# Side-chain swaps in a nanobody directed at an ABM domain-containing protein

The target is an ABM domain-containing protein from Bacillota.

Target sequence: MVTIAVRYRLKPGKREELLKFVMDNVVNTRKEKGNISYDQYPSMENEQDMFVFECWETEDDVNRHNSAPHFLEFAMKRKPMLESYTSTRYESKVIRTHHGMPSWQDQDPNDTTFADLNLDKK

Starting nanobody, numbered sequentially along the chain: EVQLVESGGGLVQTGGSLRLSCTASGSISKFLGMGWYRQVPGTQYELVAGILNTGTTVYEDSVKGRFTISRDNAKNTLYLQMNSLKPEDTGMYYCAGFSRRGDDWSWGQGTQVTVSS

In silico complex, binder last:
């Protein structure tokens, strides 16, 4: 599994304009083969900062995404608005997934219930 | 490193046509995308038209049906055919291309387009 964290900063006053076209890329990226998740967030701390969190099955899926028309169109439209861009790529494994409400007291850290979510049978 | 040089700008009356050319110092086949960007006086620059390595094109809404982007890999040249020009199309036009995700961009120095009313 490949995980990508992207942090980029927009020029002042550009976030509203960017938000008009960001969702086309997000929605179409989620339809791509090998996309596990693709989420883009505006920063609560700074109107110029954006965060993207991506999970992909394989590096080949990421390479295909980087050539996808919806991504390339988004990249071309965003380019005039950028001040800075940082992308970090991780080789990753899911250790545990918790579902439901946040509760420390309701979860045993050694609980194998989520380990049985068909992950071991593949 | 690939260098990009624009040409074909000039003064034209409303309703006129211009063809911009962008000649590369090397192969343009390495670019995942190429495009034309413009800076209208008093504004930041914006995407006008793009063409992907797949041949797919993208256009700014205000130029759809009037402008046509094309590329000739054999001549290492990108074109922008601009028809039915309007005063709002006045600006400096830049050729650009990229070969990777992120900041691997090549830019030209620009060519001026002026549309008189």
């Amino acid at each position: 599994m490949v995980t990508i964290a992207v942090r980029y900063r927009l020029k002042p006053g550009k976030r509203e304009e960017l938000l008009k076209f960001v969702m086309d890329n997000v929605v179409n990226t989620r339809k791509e083969k090998g996309n596990i998740s693709y989420d883009q967030y505006p920063s609560m701390e700074n109107e110029q900062d954006m965060f993207v969190f991506e999970c992909w099955e394989t590096e080949d899926d990421v390479n295909r995404h980087n050539s996808a028309p919806h991504f390339l169109e988004f990249a071309m439209k965003r380019k005039p608005m950028l001040e800075s861009y940082t992308s970090t790529r991780y080789e990753s494994k899911v250790i545990r997934t918790h579902h439901g409400m946040p509760s420390w007291q309701d979860q045993d850290p050694n609980d194998t219930t989520f380990a049985d979510l068909n992950l071991d049978k593949k | 490193e690939v260098q990009l040089v624009e040409s074909g700008g000039g003064l034209v009356q409303t309703g006129g046509s211009l063809r911009l050319s962008c000649t590369a110092s090397g192969s343009i086949s390495k670019f995942l995308g190429m495009g034309w960007y413009r800076q209208v006086p008093g504004t930041q620059y914006e995407l006008v038209a793009g063409i992907l390595n797949t041949g797919t094109t993208v256009y700014e809404d205000s130029v759809k049906g009037r402008f046509t982007i094309s590329r000739d890999n054999a001549k290492n040249t990108l074109y922008l055919q601009m028809n039915s020009l309007k005063p709002e199309d006045t600006g400096m036009y830049y050729c650009a291309g990229f070969s990777r995700r992120g900041d691997d961009w090549s830019w030209g120095q620009g060519t001026q387009v002026t549309v008189s009313s």

All structures and changes in binding described here come from prediction, not measurement.

## CDR3 and the target's N66 and K79

Round 1 swaps G to N at position 50 and D to S at position 103, and the model output is greatly impaired binding. In the starting nanobody, G50 of CDR2 grazes the target's M76, while D103 of CDR3 forms a salt bridge with the target's K79. The variant cannot be placed reliably, so this round alone cannot distinguish crowding at position 50 from the loss of a charge pair.

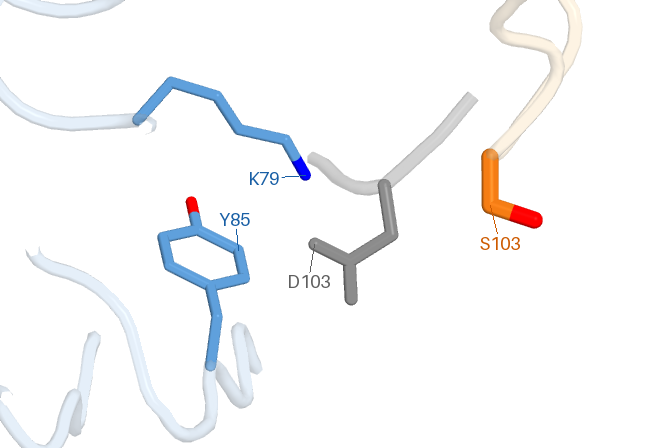
D to S at position 103 near the target's K79 and Y85, overlaid on the parent's pose, with the old side chain gray, the new one orange and target residues blue. Each close-up shows one of several predicted models, with close polar atoms joined by dashes; a bond that most other predictions lack is treated as absent in the text.

Round 2 combines M to L at position 34 with D to S at position 103, which appears to have little effect on predicted binding. Either residue at this CDR1 position only brushes the target's M76, and S103 gives up the salt bridge without finding a stable partner. The bridge therefore seems dispensable here, which points to N50 as the likelier problem in round 1. The starting design remains the parent sequence.

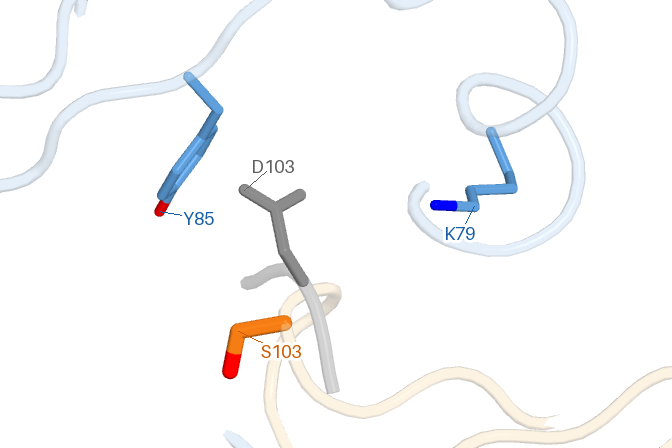
D to S at position 103, with the target's K79 and Y85.

In round 3, after L to V at position 32 and R to T at position 101, predicted binding remains comparable. V32 in CDR1 settles against the target's L72, which L32 only skims. T101 loses arginine's salt bridge to the target's E54, its hydrogen bond to N66 and its packing against N66 and F71. Either those contacts are worth little or the valine compensates. Neither swap is kept.

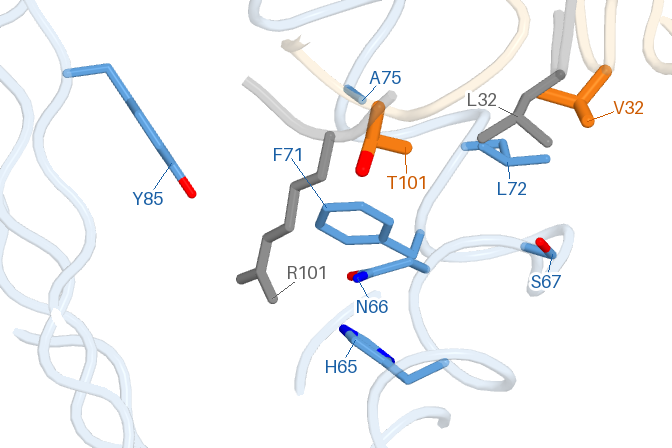
R to T at position 101 and L to V at position 32, with target residues including N66, F71 and L72.

For round 4, L to D at position 52 with D to N at position 103, the computed call is far worse. The variant has no dependable binding arrangement. Since position 103 has already tolerated losing its charge, suspicion falls on CDR2, where L52 lies against the target's P69 and L72. An aspartate there would have to shed water beside nonpolar groups that offer nothing in return.

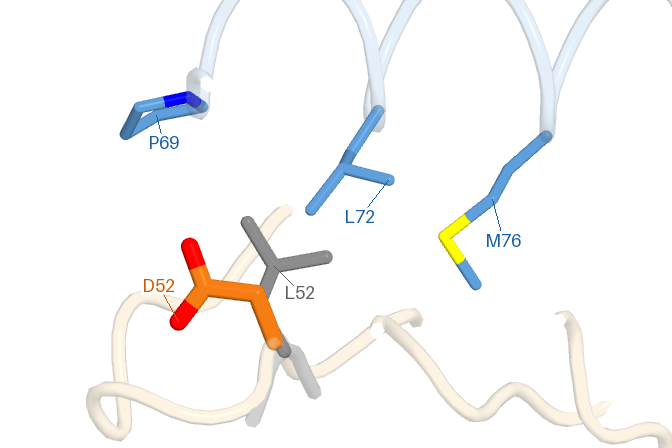
L to D at position 52, with the target's P69, L72 and M76.

Round 5 swaps L to F at position 32 and W to D at position 105, and the model reports impaired binding. F32 rests against the target's S67. D105 keeps contact with the target's K79 and adds a salt bridge, but loses the tryptophan's hold on M76, while the binder's F98 shifts from L72 to K79. A charge pair may be a poor substitute for broad nonpolar coverage, although F32 could also contribute. The parent sequence stands.

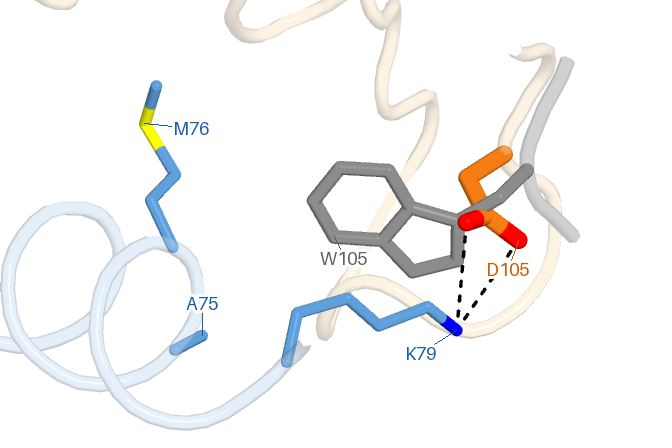
W to D at position 105, with the target's A75, M76 and K79.

## The helical surface around the target's L72 and M76

Round 6 introduces G to F at position 35 and L to M at position 52, which appear to impair predicted binding severely. G35 of CDR1 sits at the edge of contact with the target's M76, and L52 covers P69 and L72. No convincing complex emerges. Methionine preserves the nonpolar character of position 52, so the more plausible cause is a ring forced into space that suits glycine.

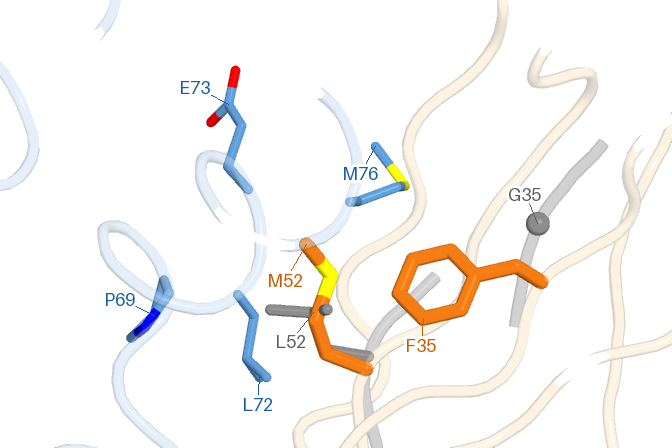
L to M at position 52 and G to F at position 35, with the target's P69, L72, E73 and M76.

After G to Y at position 50 and G to W at position 102 in round 7, modelled binding deteriorates. The parent's G50 lies just within reach of the target's M76, while G102 in CDR3 has no consistent partner. The variant's placement is uncertain, and either aromatic ring could be responsible, though the result agrees with limited room at position 50.

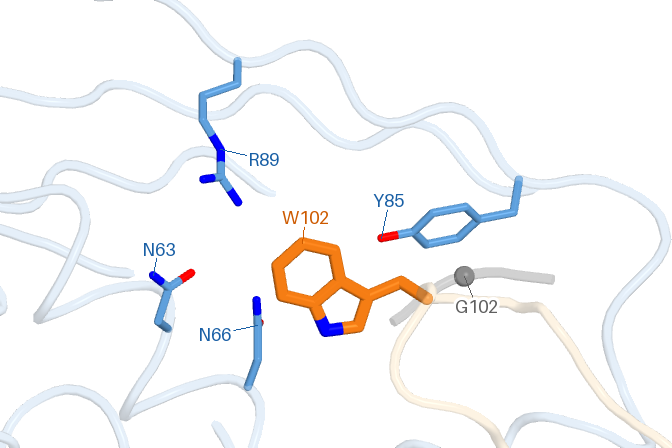
G to W at position 102, overlaid on the parent's pose near the target's N63, N66, Y85 and R89.

For round 8, F to L at position 98 with G to P at position 102, the predicted call is better. F98 in CDR3 presses against the target's L72 and M76, whereas L98 only grazes L72 and A75. P102 gains contact with Y85, on a strand of the target. Proline offers that aromatic side chain a nonpolar ring and may stiffen CDR3, while the smaller leucine may ease the fit. Their contributions cannot be separated, and both enter the parent sequence.

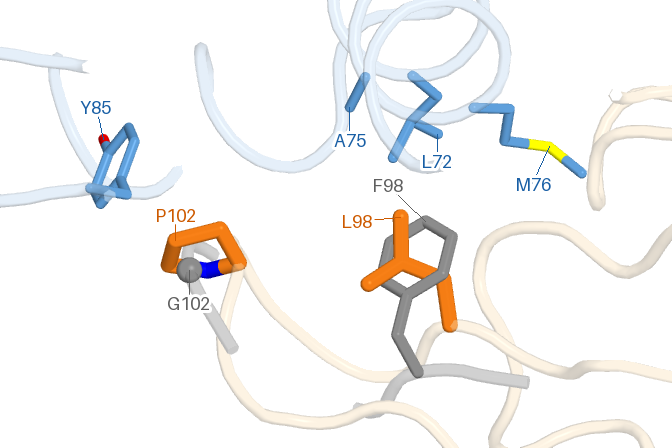
F to L at position 98 and G to P at position 102, with the target's L72, A75, M76 and Y85.

Round 9 swaps L to Q at position 32 and G to N at position 33, and the model output is sharply impaired binding. In the new parent sequence, L32 lies against the target's S67 and L72, and G33 skims M76. The variant has no reliable placement. Both swaps bring polar amides toward a largely nonpolar patch, where they may lack hydrogen-bond partners.

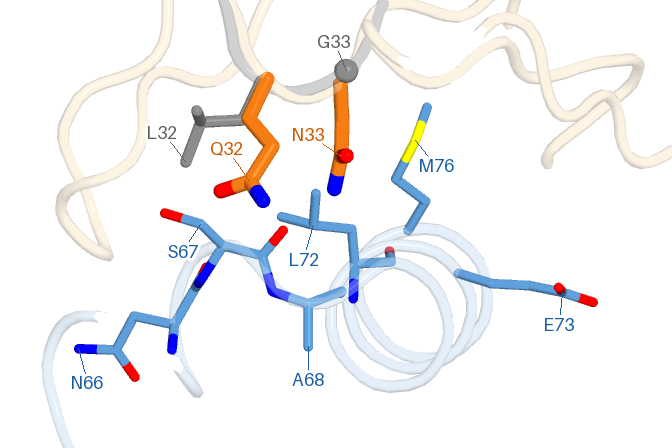
L to Q at position 32 and G to N at position 33, overlaid on the parent's pose near target residues including S67, L72 and M76.

Round 10 pairs V to A at position 58 with L to V at position 98, and these appear to weaken predicted binding greatly. V58 in CDR2 rests against the target's E73, and L98 lightly contacts L72 and A75. Shortening both side chains may leave gaps along the target's helical surface, but without a trustworthy model of the complex this remains conjecture.

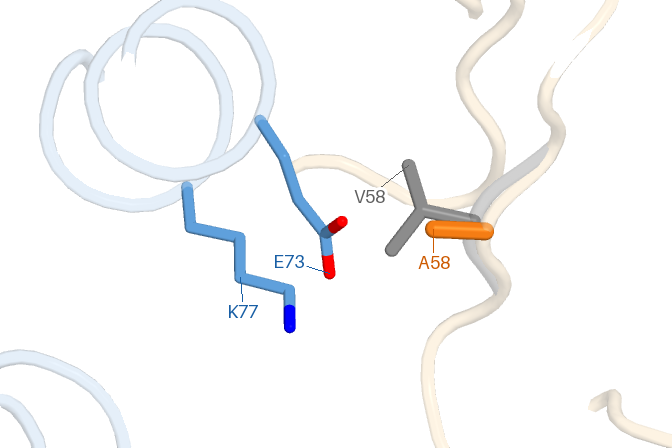
V to A at position 58, overlaid on the parent's pose near the target's E73 and K77.

In round 11, following G to A at position 33 and V to L at position 58, predicted binding improves. A33 turns a marginal contact with the target's M76 into packing, and L58 reaches M76 while retaining E73. Both add a little hydrocarbon around the flexible methionine, which plausibly tightens the fit. Elsewhere, the binder's Y45 gains a hydrogen bond to the backbone of the target's K79, P102 meets N66, and D103 re-forms its salt bridge with K79. Both swaps are carried forward.

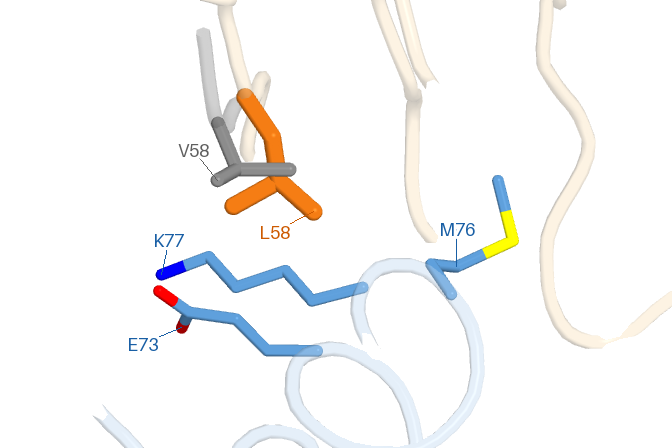
V to L at position 58, with the target's E73, M76 and K77.

## The rim near the target's N66, P69 and Y85

For round 12, T to N at position 54 with R to Y at position 100, the computed call is better. The direct contacts do not explain this: position 54 in CDR2 skims the target's P69 before and after, and Y100 in CDR3 brushes N66 much as R100 brushes N66 and S67. The binder's P102 regains contact with the target's Y85, so an indirect effect on loop shape is possible. The pair joins the parent sequence.

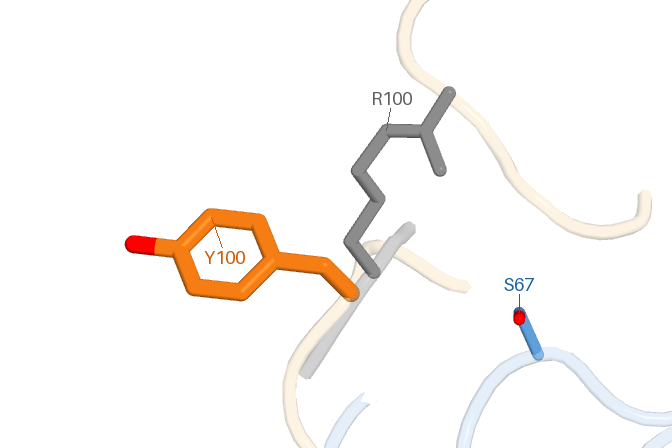
R to Y at position 100, with the target's S67.

Round 13 swaps G to N at position 50 and L to I at position 98, and the model reports greatly impaired binding. The variant cannot be positioned with confidence. As in round 1, asparagine may crowd the space between the binder's G50 and the target's M76. Isoleucine branches closer to the backbone than leucine and might also fit poorly beside the target's L72 and A75.

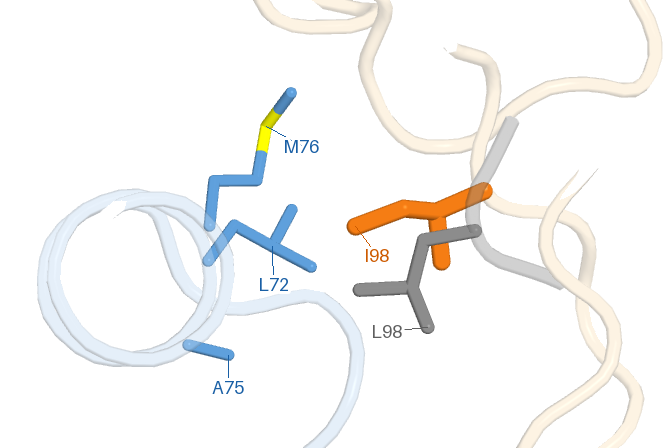
L to I at position 98, with the target's L72, A75 and M76.

Round 14 makes the swaps L to Y at position 32 and G to K at position 35, which appear to damage predicted binding heavily. No credible complex is obtained. Tyrosine may be too bulky where L32 meets the target's S67 and L72, and lysine places a long, charged chain where G35 borders M76. Either could disturb the fit.

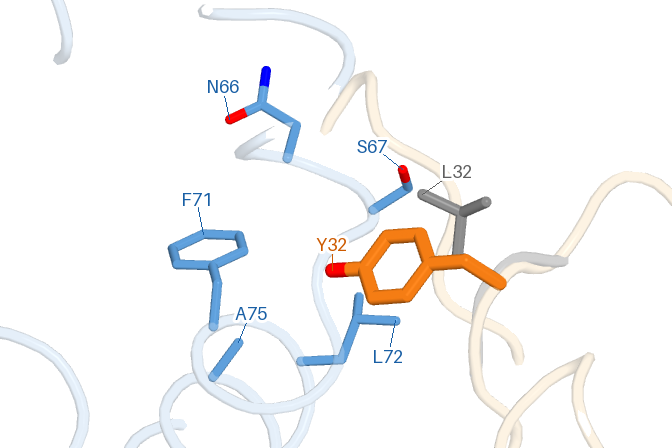
L to Y at position 32, overlaid on the parent's pose near target residues including S67, F71 and L72.

After P to S at position 102 and D to E at position 103 in round 15, modelled binding remains comparable. S102 trades proline's contacts with the target's N66 and Y85 for a hydrogen bond to R78. E103 stays against Y85 but exchanges the K79 salt bridge for a hydrogen bond to S87. The binder's Y100 also bonds to the target's R89, and R101 to E54 and N66, while L58 loses M76. The new polar contacts seem merely to offset the losses, and the parent sequence is retained.

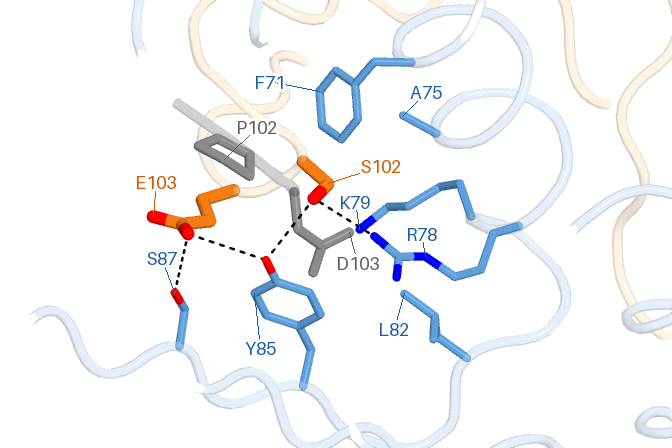
P to S at position 102 and D to E at position 103, with target residues including R78, K79, Y85 and S87.

## CDR2 and the target's P69 to M76 stretch

For round 16, L to M at position 52 with Y to L at position 100, the predicted call is worse. M52 keeps the target's P69 and L72 and extends to E73, while L100, like tyrosine, only grazes N66. However, the binder's Y37 and L58 both lose the target's M76, and P102 loses Y85. One or both swaps may shift the nanobody enough to loosen these contacts. That M52 still allows a defined complex supports F35 as the main trouble in round 6.

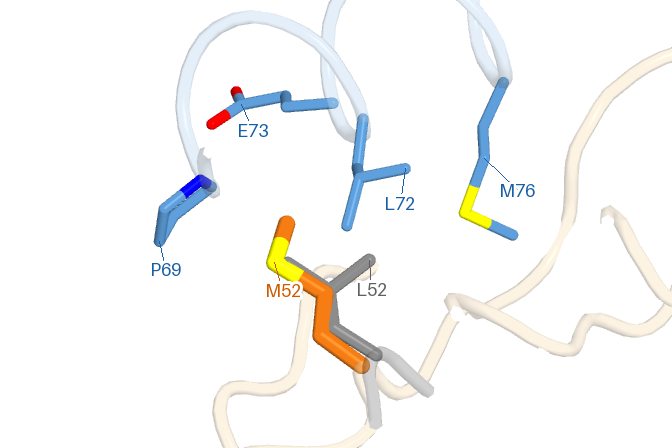
L to M at position 52, with the target's P69, L72, E73 and M76.

Round 17 swaps N to S at position 54 and D to G at position 103, and the model output is severely impaired binding. The parent's N54 hardly reaches the target's P69, whereas D103 engages K79 and Y85. The variant's placement is unresolved. Because serine and glutamate at position 103 are tolerated in earlier rounds without the salt bridge, its loss is an insufficient explanation. Glycine may make CDR3 too flexible, or S54 may contribute.

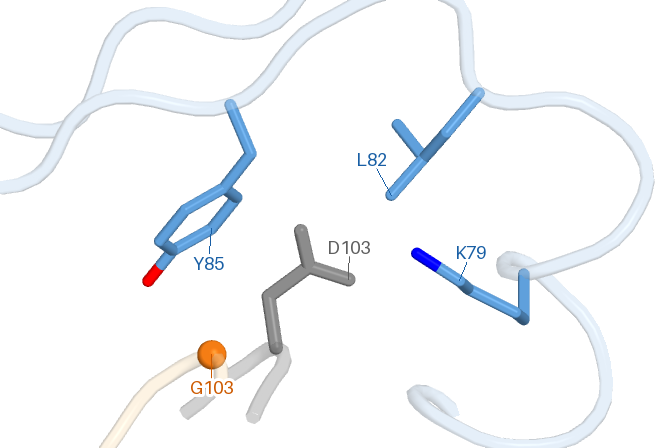
D to G at position 103, overlaid on the parent's pose near the target's K79, L82 and Y85.

Round 18 combines L to E at position 58 with L to M at position 98, which appear to impair predicted binding markedly. No reliable arrangement is found. L58 lies against the target's E73 and M76, so glutamate would probably face a like charge while withdrawing nonpolar cover from the methionine. Any effect of M98, replacing a light contact with the target's L72 and A75, cannot be isolated.

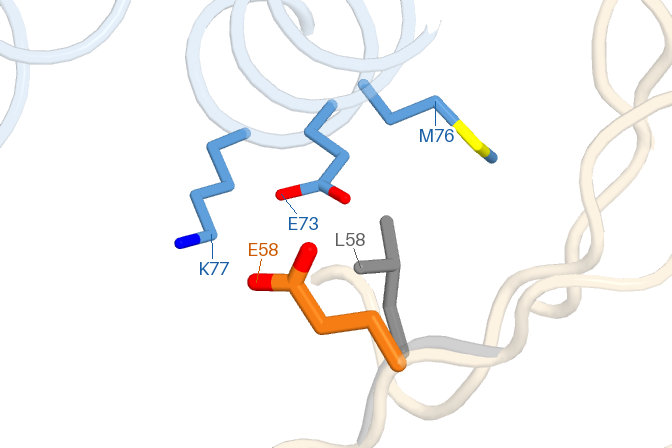
L to E at position 58, overlaid on the parent's pose near the target's E73, M76 and K77.

In round 19, after G to L at position 35 and L to V at position 52, predicted binding deteriorates greatly. The model again cannot settle on a complex. Valine may fall short of the target's P69 and L72, and leucine, like phenylalanine and lysine before it, may not fit where G35 approaches M76. The parent sequence is unchanged.

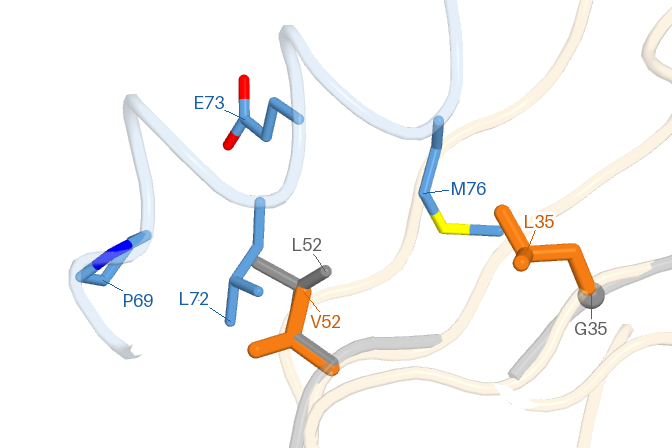
L to V at position 52 and G to L at position 35, with the target's P69, L72, E73 and M76.

## What the predictions favor at this interface

The best design is that of round 12, which carries A33, N54, L58, L98, Y100 and P102. It is predicted to bind far better than the starting nanobody, with a confidently modelled interface.

Final sequence: EVQLVESGGGLVQTGGSLRLSCTASGSISKFLAMGWYRQVPGTQYELVAGILNNGTTLYEDSVKGRFTISRDNAKNTLYLQMNSLKPEDTGMYYCAGLSYRPDDWSWGQGTQVTVSS

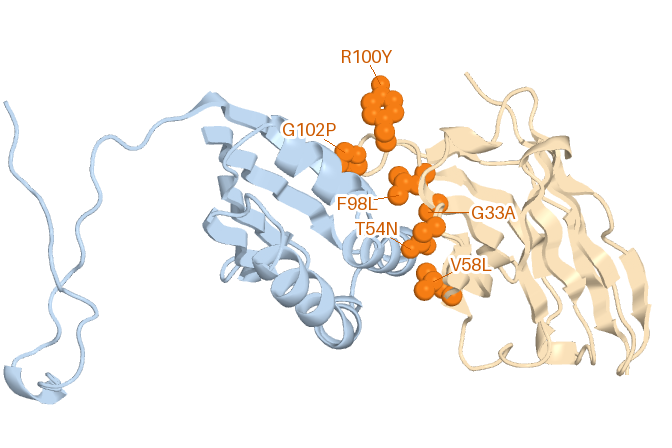
The whole final complex, with the target pale blue, the binder pale orange and side chains that differ from the start shown as orange spheres.

The predictions favor close nonpolar packing around the target's M76, supplied by the binder's A33, L58 and W105 and the framework residues Y37 and L47. Leucines at binder positions 32 and 52 extend this cover to the target's L72, while P102 and D103 reach Y85. The framework, untested in these rounds, also contributes hydrogen bonds from Y37 and Y45 to the target's backbone at M76 and K79, packing of W107 against K79, and contacts from Q44 to K11 and K14.

Because every swap comes paired with another, preferences at single binder positions remain inferences. They point to glycine at 35 and 50, where every variant with a larger residue fares worse, alanine at 33, leucine at 52, 58 and 98, and tryptophan at 105. Positions 101 to 103 accept several polar alternatives, though glycine at 103 is suspect. The modelled results argue against bulky rings at 32, against amides or charges facing the target's L72 and M76, and against giving up nonpolar packing to gain a salt bridge.